# Mutating a minibinder against an N4 Gp49/Sf6 Gp66 family protein

Target, an N4 Gp49/Sf6 Gp66 family protein: MKLPAEFKPNTEIQEMMEELGCTGKRVKPQDIVDRIEEIDFQTVTLAGNKFMYCGIKMKGGFVVVGKPATCIDPENWRDQIGRQVSFNNTFEEIYKLEAYRKMSA

Starting binder: SSPEERREMVRELVLLVRELVEETGGDAEEFARLLMESPAYKNPEMLELIMQNAFDIFPQLMVGKPGATMEMIDDIFRVKNQFLQQVAEEQQQ

All structures and outcomes below are a structural model's predictions, plausible but untested by experiment.

## Round 1: I57A and D74E

Under I57A and D74E, predicted affinity for the target held about steady, and the starting binder remained the template, the best design so far. Binder Ile57 had rested against target Ile13 and Met17, whereas alanine only grazed Ile13. Binder Val10 and Val14 gained contact with that isoleucine, perhaps compensating. Binder Glu74 kept aspartate's salt bridge to target Lys96 but approached the target's like-charged Glu92.

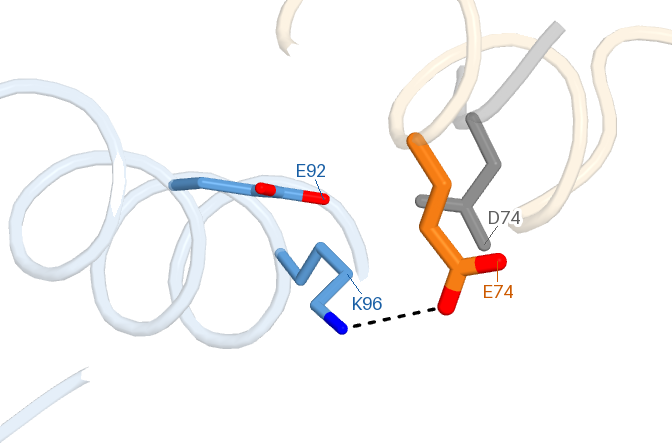
D74E beside target Glu92 and Lys96, with the old side chain gray, the new one orange and target residues blue. Here and below, any dashes link polar atoms that lie close in one sampled model; the text goes by what most predictions agree on, which may be fewer bonds.

## Round 2: I73E and D74W

In simulations of the complex, the I73E and D74W variant was predicted to bind far less favorably than the template. Binder Ile73 and Asp74 had both lain against target Lys96, the aspartate pairing with its charge. The variant could not be placed reliably, so its contacts were unknown. Losing either the nonpolar packing or that salt bridge may have mattered.

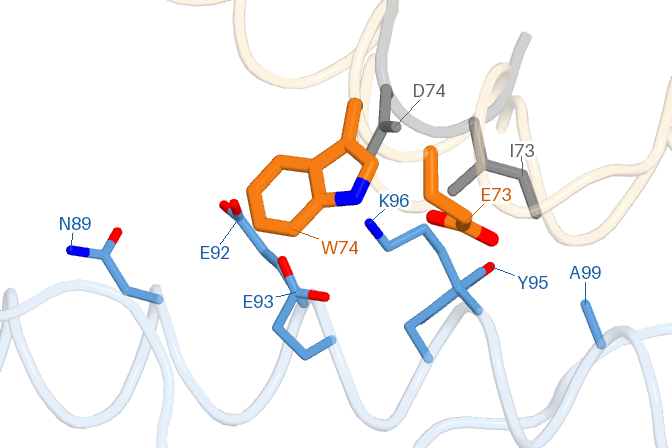
I73E and D74W, overlaid on the template's pose, near target Glu92, Glu93, Tyr95 and Lys96.

## Round 3: R11L and Q60F

With R11L and Q60F, the complex was predicted to form far less readily. Binder Gln60 had hydrogen-bonded to target Gln14 and Arg26, and through its backbone to Val27 and Tyr95. Phenylalanine, whose ring has no polar group, merely leaned on target Met17 and Arg26. Binder Leu11 preserved arginine's packing but lost the salt bridge to target Glu19, so either mutation could have been responsible.

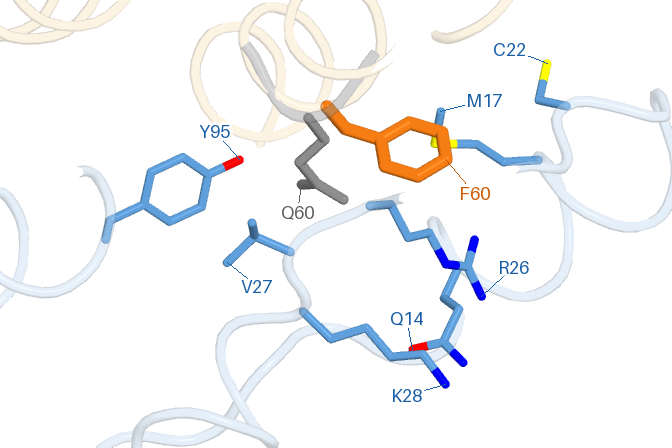
Q60F among target Gln14, Met17, Arg26, Val27 and Tyr95.

## Round 4: R11I and F77R

R11I and F77R yielded a binder expected to grip the target less firmly than the template. Binder Ile11 still touched target Met16 but gave up Leu20 and Glu19. Binder Arg77 replaced phenylalanine's packing against target Glu92 and Tyr95 with a salt bridge to Glu92 and a hydrogen bond to Asn89. These polar gains apparently did not cover the combined losses.

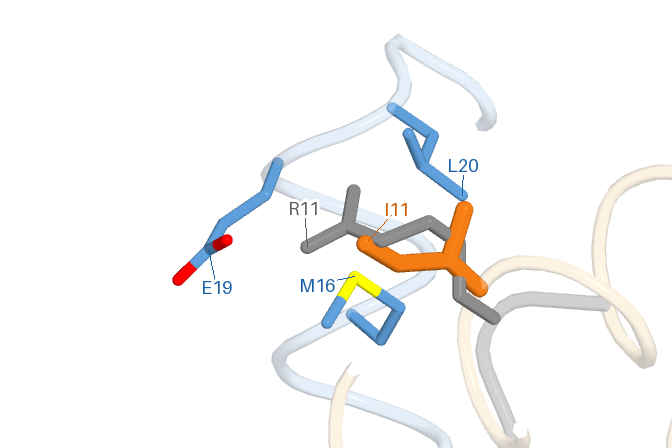
R11I beside target Met16, Glu19 and Leu20.

## Round 5: Q60H

Under Q60H, computed affinity went down. Histidine retained hydrogen bonds to target Gln14 and the Val27 backbone, along with packing against Met17 and Pro29, but the bonds to target Arg26 and Tyr95 disappeared. Because this mutation came alone, it suggested that polarity was not enough here: a rigid ring probably could not reproduce glutamine's geometry.

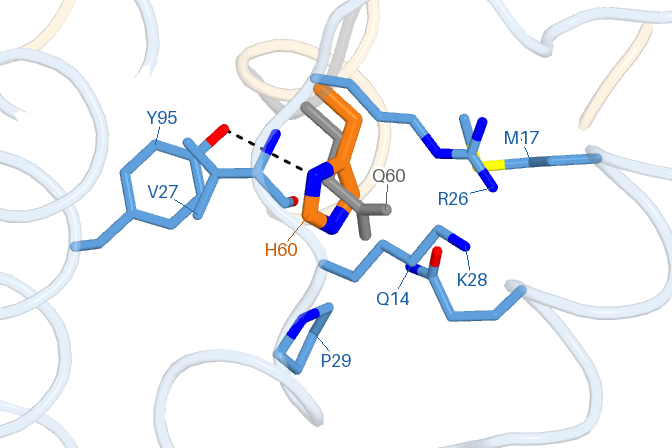
Q60H among target Gln14, Met17, Arg26, Val27 and Pro29.

## Round 6: R18M

The modelled R18M variant bound more favorably than the template and took its place. Binder Arg18 had donated a hydrogen bond to the backbone of target Leu20. Methionine instead nestled against target Leu20 and Cys22, while binder Val63 lost touch with target Ala99. A flexible, uncharged side chain seemed to suit this nonpolar patch, possibly because it sheds water more cheaply than arginine.

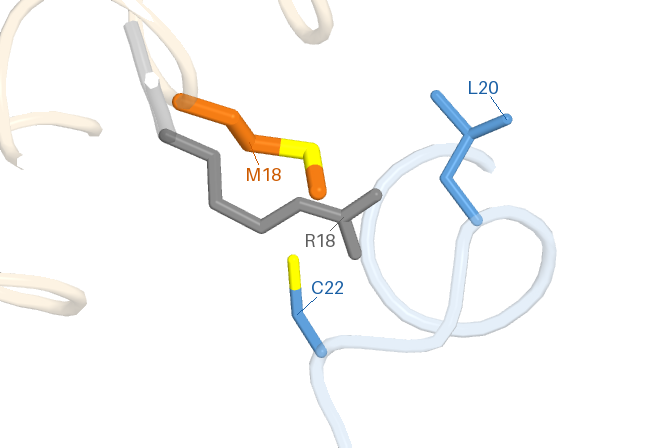
R18M beside target Leu20 and Cys22.

## Round 7: Q60L

When the template, now carrying R18M, underwent Q60L, its complex was predicted to form much less readily. Leucine contacted target Met17 and Tyr95 but could not supply glutamine's side-chain hydrogen bonds to Gln14 and Arg26. Neighboring binder Leu61 also left target Cys22. Since leucine and glutamine are similar in size, the missing amide was the likely cause.

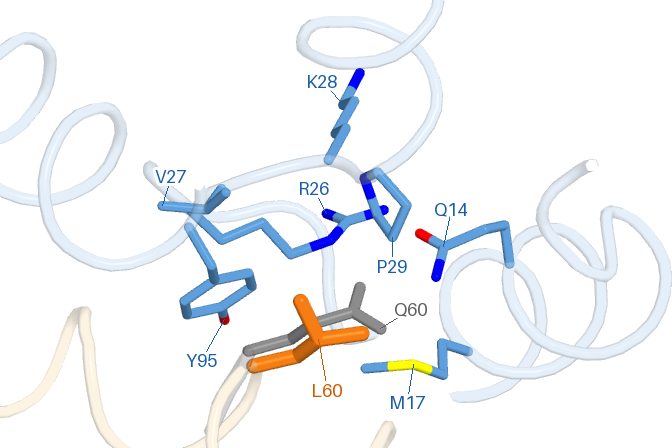
Q60L among target Gln14, Met17, Arg26 and Tyr95.

## Round 8: M18Y

M18Y gave a binder with a weaker predicted grip than the template. Where methionine had fitted against target Leu20 and Cys22, tyrosine only brushed Cys22. The larger residue thus made less contact, perhaps because a flat ring cannot follow a surface as a flexible chain can.

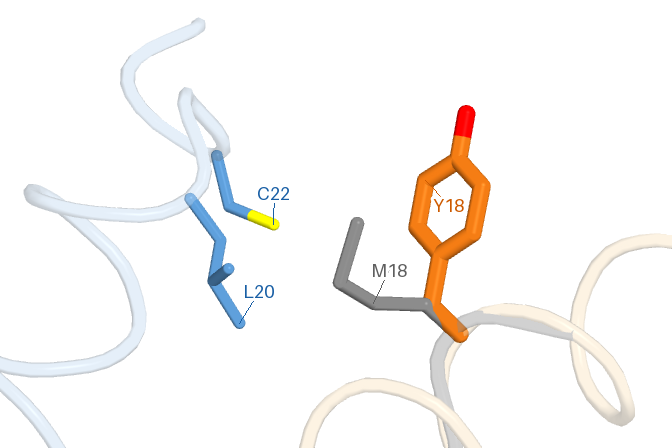
M18Y beside target Leu20 and Cys22.

## Round 9: I57F

Under I57F, predicted affinity fell. Phenylalanine met the same target residues as isoleucine, Ile13 and Met17, but its surroundings changed. Binder Leu61 lost target Met17 and Cys22, and binder Met18 lost target Leu20, although binder Val63 gained target Arg26. The extra bulk may have held neighboring side chains off the hydrophobic surface.

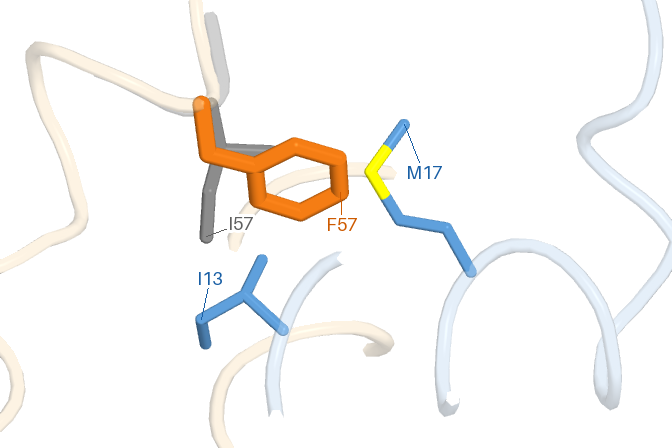
I57F beside target Ile13 and Met17.

## Round 10: V10I and D74E

In simulations, the V10I and D74E variant was predicted to bind about as favorably as the template, which was retained. Binder Ile10 kept valine's contacts with target Glu12 and Met16 and added Ile13, while binder Glu74 maintained the salt bridge to target Lys96. The added contact brought no evident net benefit.

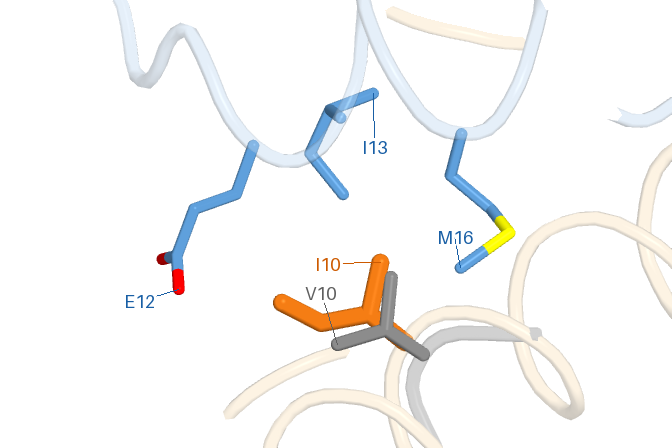
V10I beside target Glu12, Ile13 and Met16.

## Round 11: D74E

With D74E alone, the complex was expected to form about as readily, and the template again stayed. Glutamate, like aspartate, lay against target Lys96 and paired with its charge. The long, flexible lysine could presumably accommodate either length of acid. This also implied that V10I had been roughly neutral in the previous round.

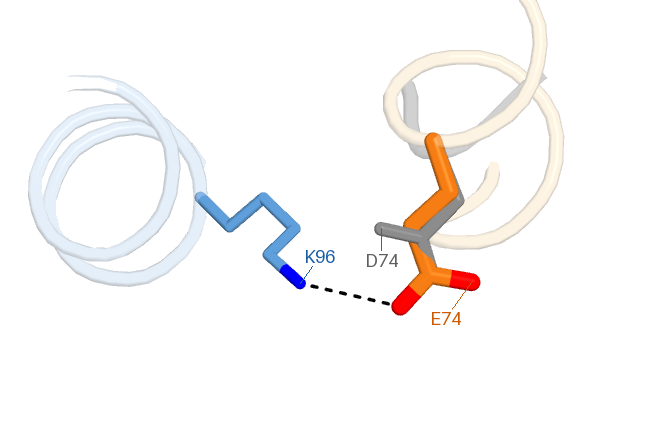
D74E beside target Lys96.

## Round 12: I57L and M70E

I57L and M70E produced a binder predicted to hold the target far less firmly than the template. Binder Leu57 still met target Ile13 and Met17, but binder residue 70 traded target Lys96 for Tyr100. Binder Arg11 and Met18 both lost target Leu20, binder Gln60 lost target Met17, and binder Asp56 approached the like-charged target Glu92. Such scattered changes suggested a shifted interface, which could not be assigned to either mutation alone.

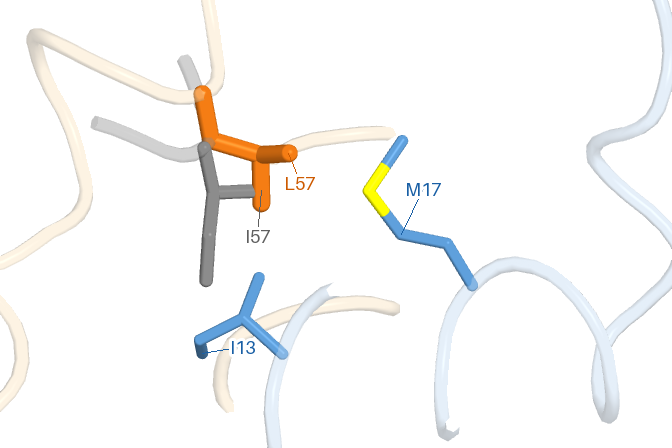
I57L beside target Ile13 and Met17.

## Round 13: R6A and Q60N

Under R6A and Q60N, modelled affinity dropped. Binder Arg6 had formed a salt bridge with target Glu12, whereas alanine made no lasting contact. Binder Asn60 hydrogen-bonded to target Arg26, Val27 and Tyr95 but missed Gln14, perhaps because asparagine is a carbon shorter than glutamine. Either loss could have contributed.

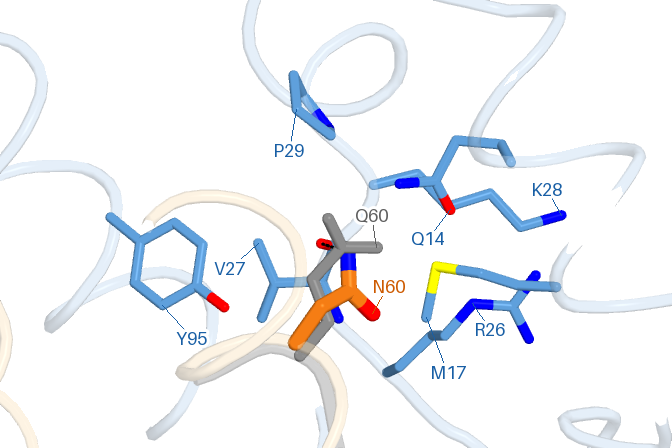
Q60N among target Gln14, Met17, Arg26, Val27 and Tyr95.

## Round 14: V10E and I73R

The modelled V10E and I73R variant bound far less favorably than the template. No trustworthy arrangement of the complex emerged, leaving only the old contacts as clues. Binder Val10 had faced target Glu12 and Met16, and binder Ile73 had faced target Lys96. Each mutation would have put a charge beside one of the same sign, making repulsion a plausible explanation.

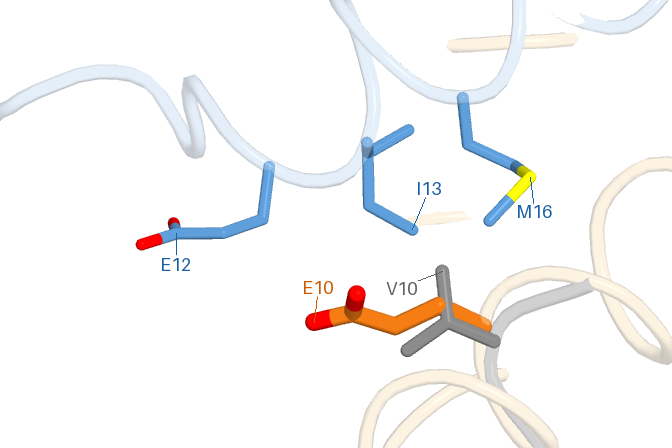
V10E near target Glu12, Ile13 and Met16.

## Round 15: V10A and V87A

With V10A and V87A, the complex was predicted to form more readily, and both joined R18M in the template. Binder Ala10 only skimmed target Glu12, Ile13 and Met16, where valine had pressed against Glu12 and Met16. Binder residue 87 had no persistent target contact before or after.

Binder Val14 gained target Ile13 and binder Asn53 gained target Asn10, but binder Met18 lost target Leu20 and binder Leu61 lost target Met17. A smaller residue may have let the first helix settle differently, though these mixed changes did not clearly explain the gain or single out either mutation.

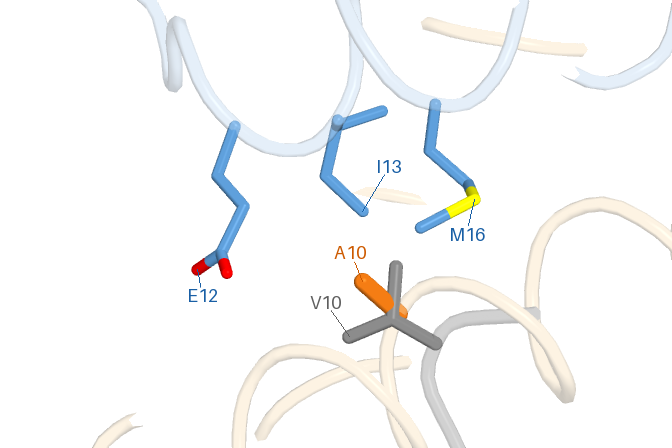
V10A beside target Glu12, Ile13 and Met16.

## Round 16: P59L and D74E

P59L and D74E yielded a firmer predicted grip, and both were carried into the template. Binder Leu59 lay against target Tyr95, as proline had, and binder Glu74 kept the bridge to target Lys96 despite nearing Glu92. Binder Leu61 regained target Met17, binder Val63 reached target Tyr95, and binder Phe77 reached target Asn88. Binder Lys80 lost a salt bridge to target Glu92, and binder Asn53 left target Asn10.

Leucine offers more nonpolar surface than proline and generally suits helices better. D74E alone had been neutral, making P59L the likelier contributor, but that comparison used an earlier template.

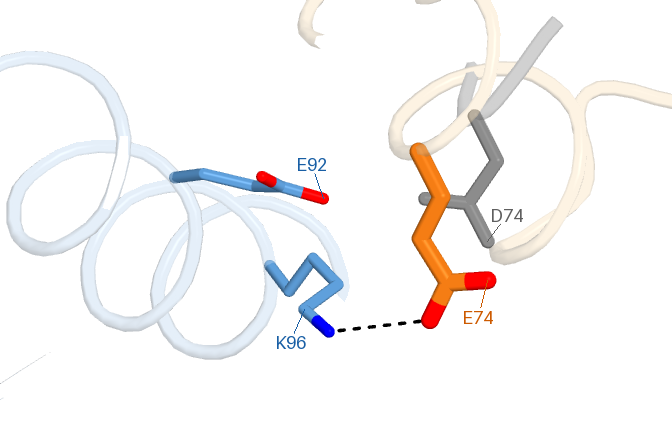
D74E beside target Glu92 and Lys96.

## Round 17: E74D and F77Y

Under E74D and F77Y, computed affinity declined. Binder Phe77 had nestled among target Asn88, Phe91, Glu92 and Tyr95, of which tyrosine kept only Glu92. Binder Val63 and Ile73 also lost target Tyr95. The added hydroxyl may have fitted poorly, although binder Asp74 could have contributed, since it kept the salt bridge to target Lys96 without packing against it.

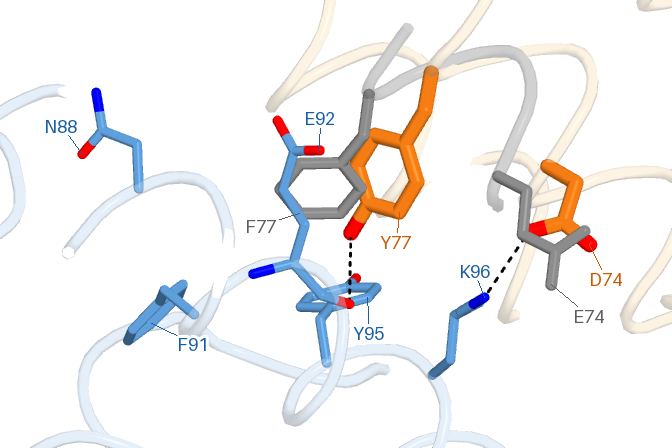
F77Y and E74D among target Asn88, Phe91, Glu92, Tyr95 and Lys96.

## Round 18: F77L and L84I

In simulations, the F77L and L84I variant was predicted to bind less favorably than the template. Binder Leu77 touched target Glu92 and Lys96 but missed Asn88, Phe91 and Tyr95, and binder Ile84 lost leucine's faint contacts with target Ile81 and Asn88. Binder Val63 and Ile73 again left target Tyr95, though binder Lys80 recovered its bridge to target Glu92. The recurring loss suggested that phenylalanine organized this patch, but position 77 was never mutated alone.

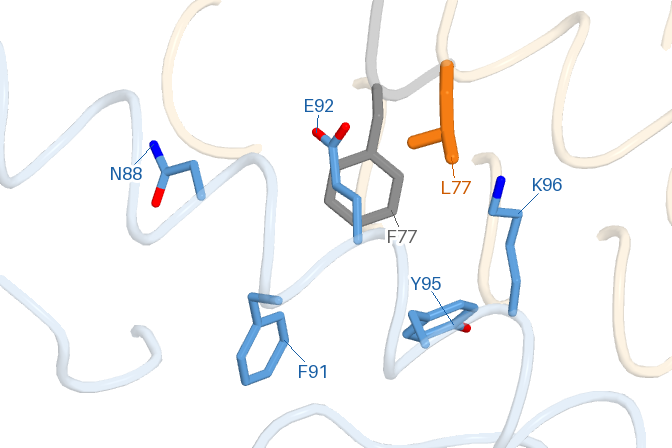
F77L among target Asn88, Phe91, Glu92, Tyr95 and Lys96.

## Round 19: M18K and E74D

After M18K and E74D, the complex was expected to form far less readily. Binder Lys18 kept methionine's contact with target Cys22 and hydrogen-bonded to the Leu20 backbone, as arginine once had. Binder Asp74 retained its salt bridge to target Lys96 but lost the packing there. These modest changes did not account for so large a drop, though returning a charge to the nonpolar patch may have been costly.

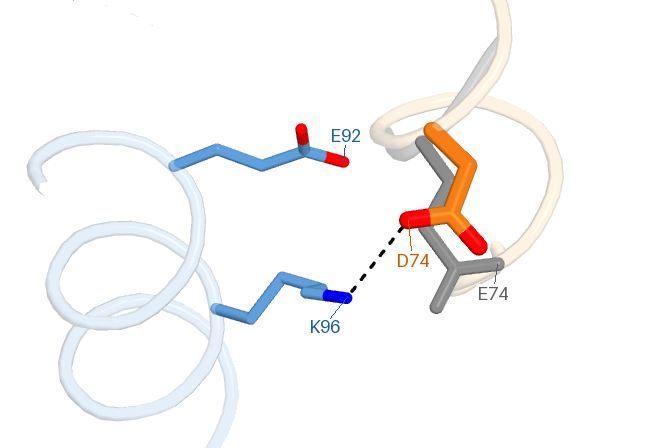
E74D beside target Glu92 and Lys96.

## The final design and what the target wants

The best design was the template from round 16, carrying V10A, R18M, P59L, D74E and V87A. It was predicted to bind far better than the starting binder, with a confidently modelled interface.

Final binder: SSPEERREMARELVLLVMELVEETGGDAEEFARLLMESPAYKNPEMLELIMQNAFDIFLQLMVGKPGATMEMIEDIFRVKNQFLQQAAEEQQQ

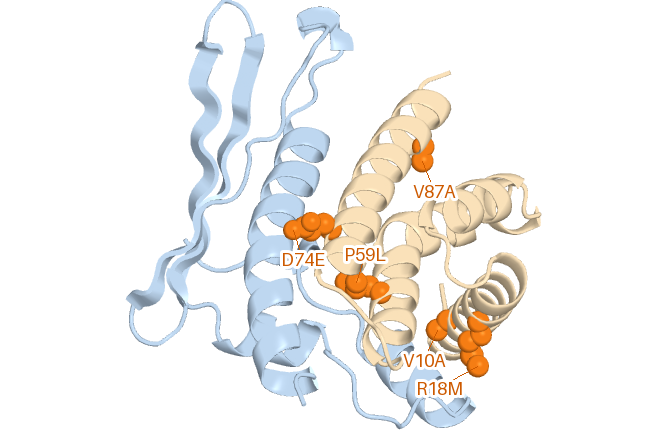
The whole final complex, with the target pale blue, the binder pale orange and side chains that differ from the start as orange spheres.

The predictions favored a nonpolar face over target Ile13, Met16, Met17, Leu20 and Cys22, supplied by binder Val14, Leu15, Met18, Ile57 and Leu61. Beside it, they preferred glutamine at binder position 60, hydrogen-bonded to target Arg26. Around target Tyr95, they favored binder Phe77 and probably Leu59, supported by Val63 and Ile73. Either acid at binder position 74 could pair with target Lys96, while binder Arg6 and Arg7 complemented target Glu12 and Glu19. Alanine sufficed at binder position 10.

The clearest things to avoid in the binder, according to the predictions, were replacing Gln60 and placing aromatic rings at positions 18 or 57. Methionine also outperformed arginine at 18. Paired mutations argued, less directly, against charges at positions 10, 70 and 73, lysine at 18, and replacing Arg11 or Phe77.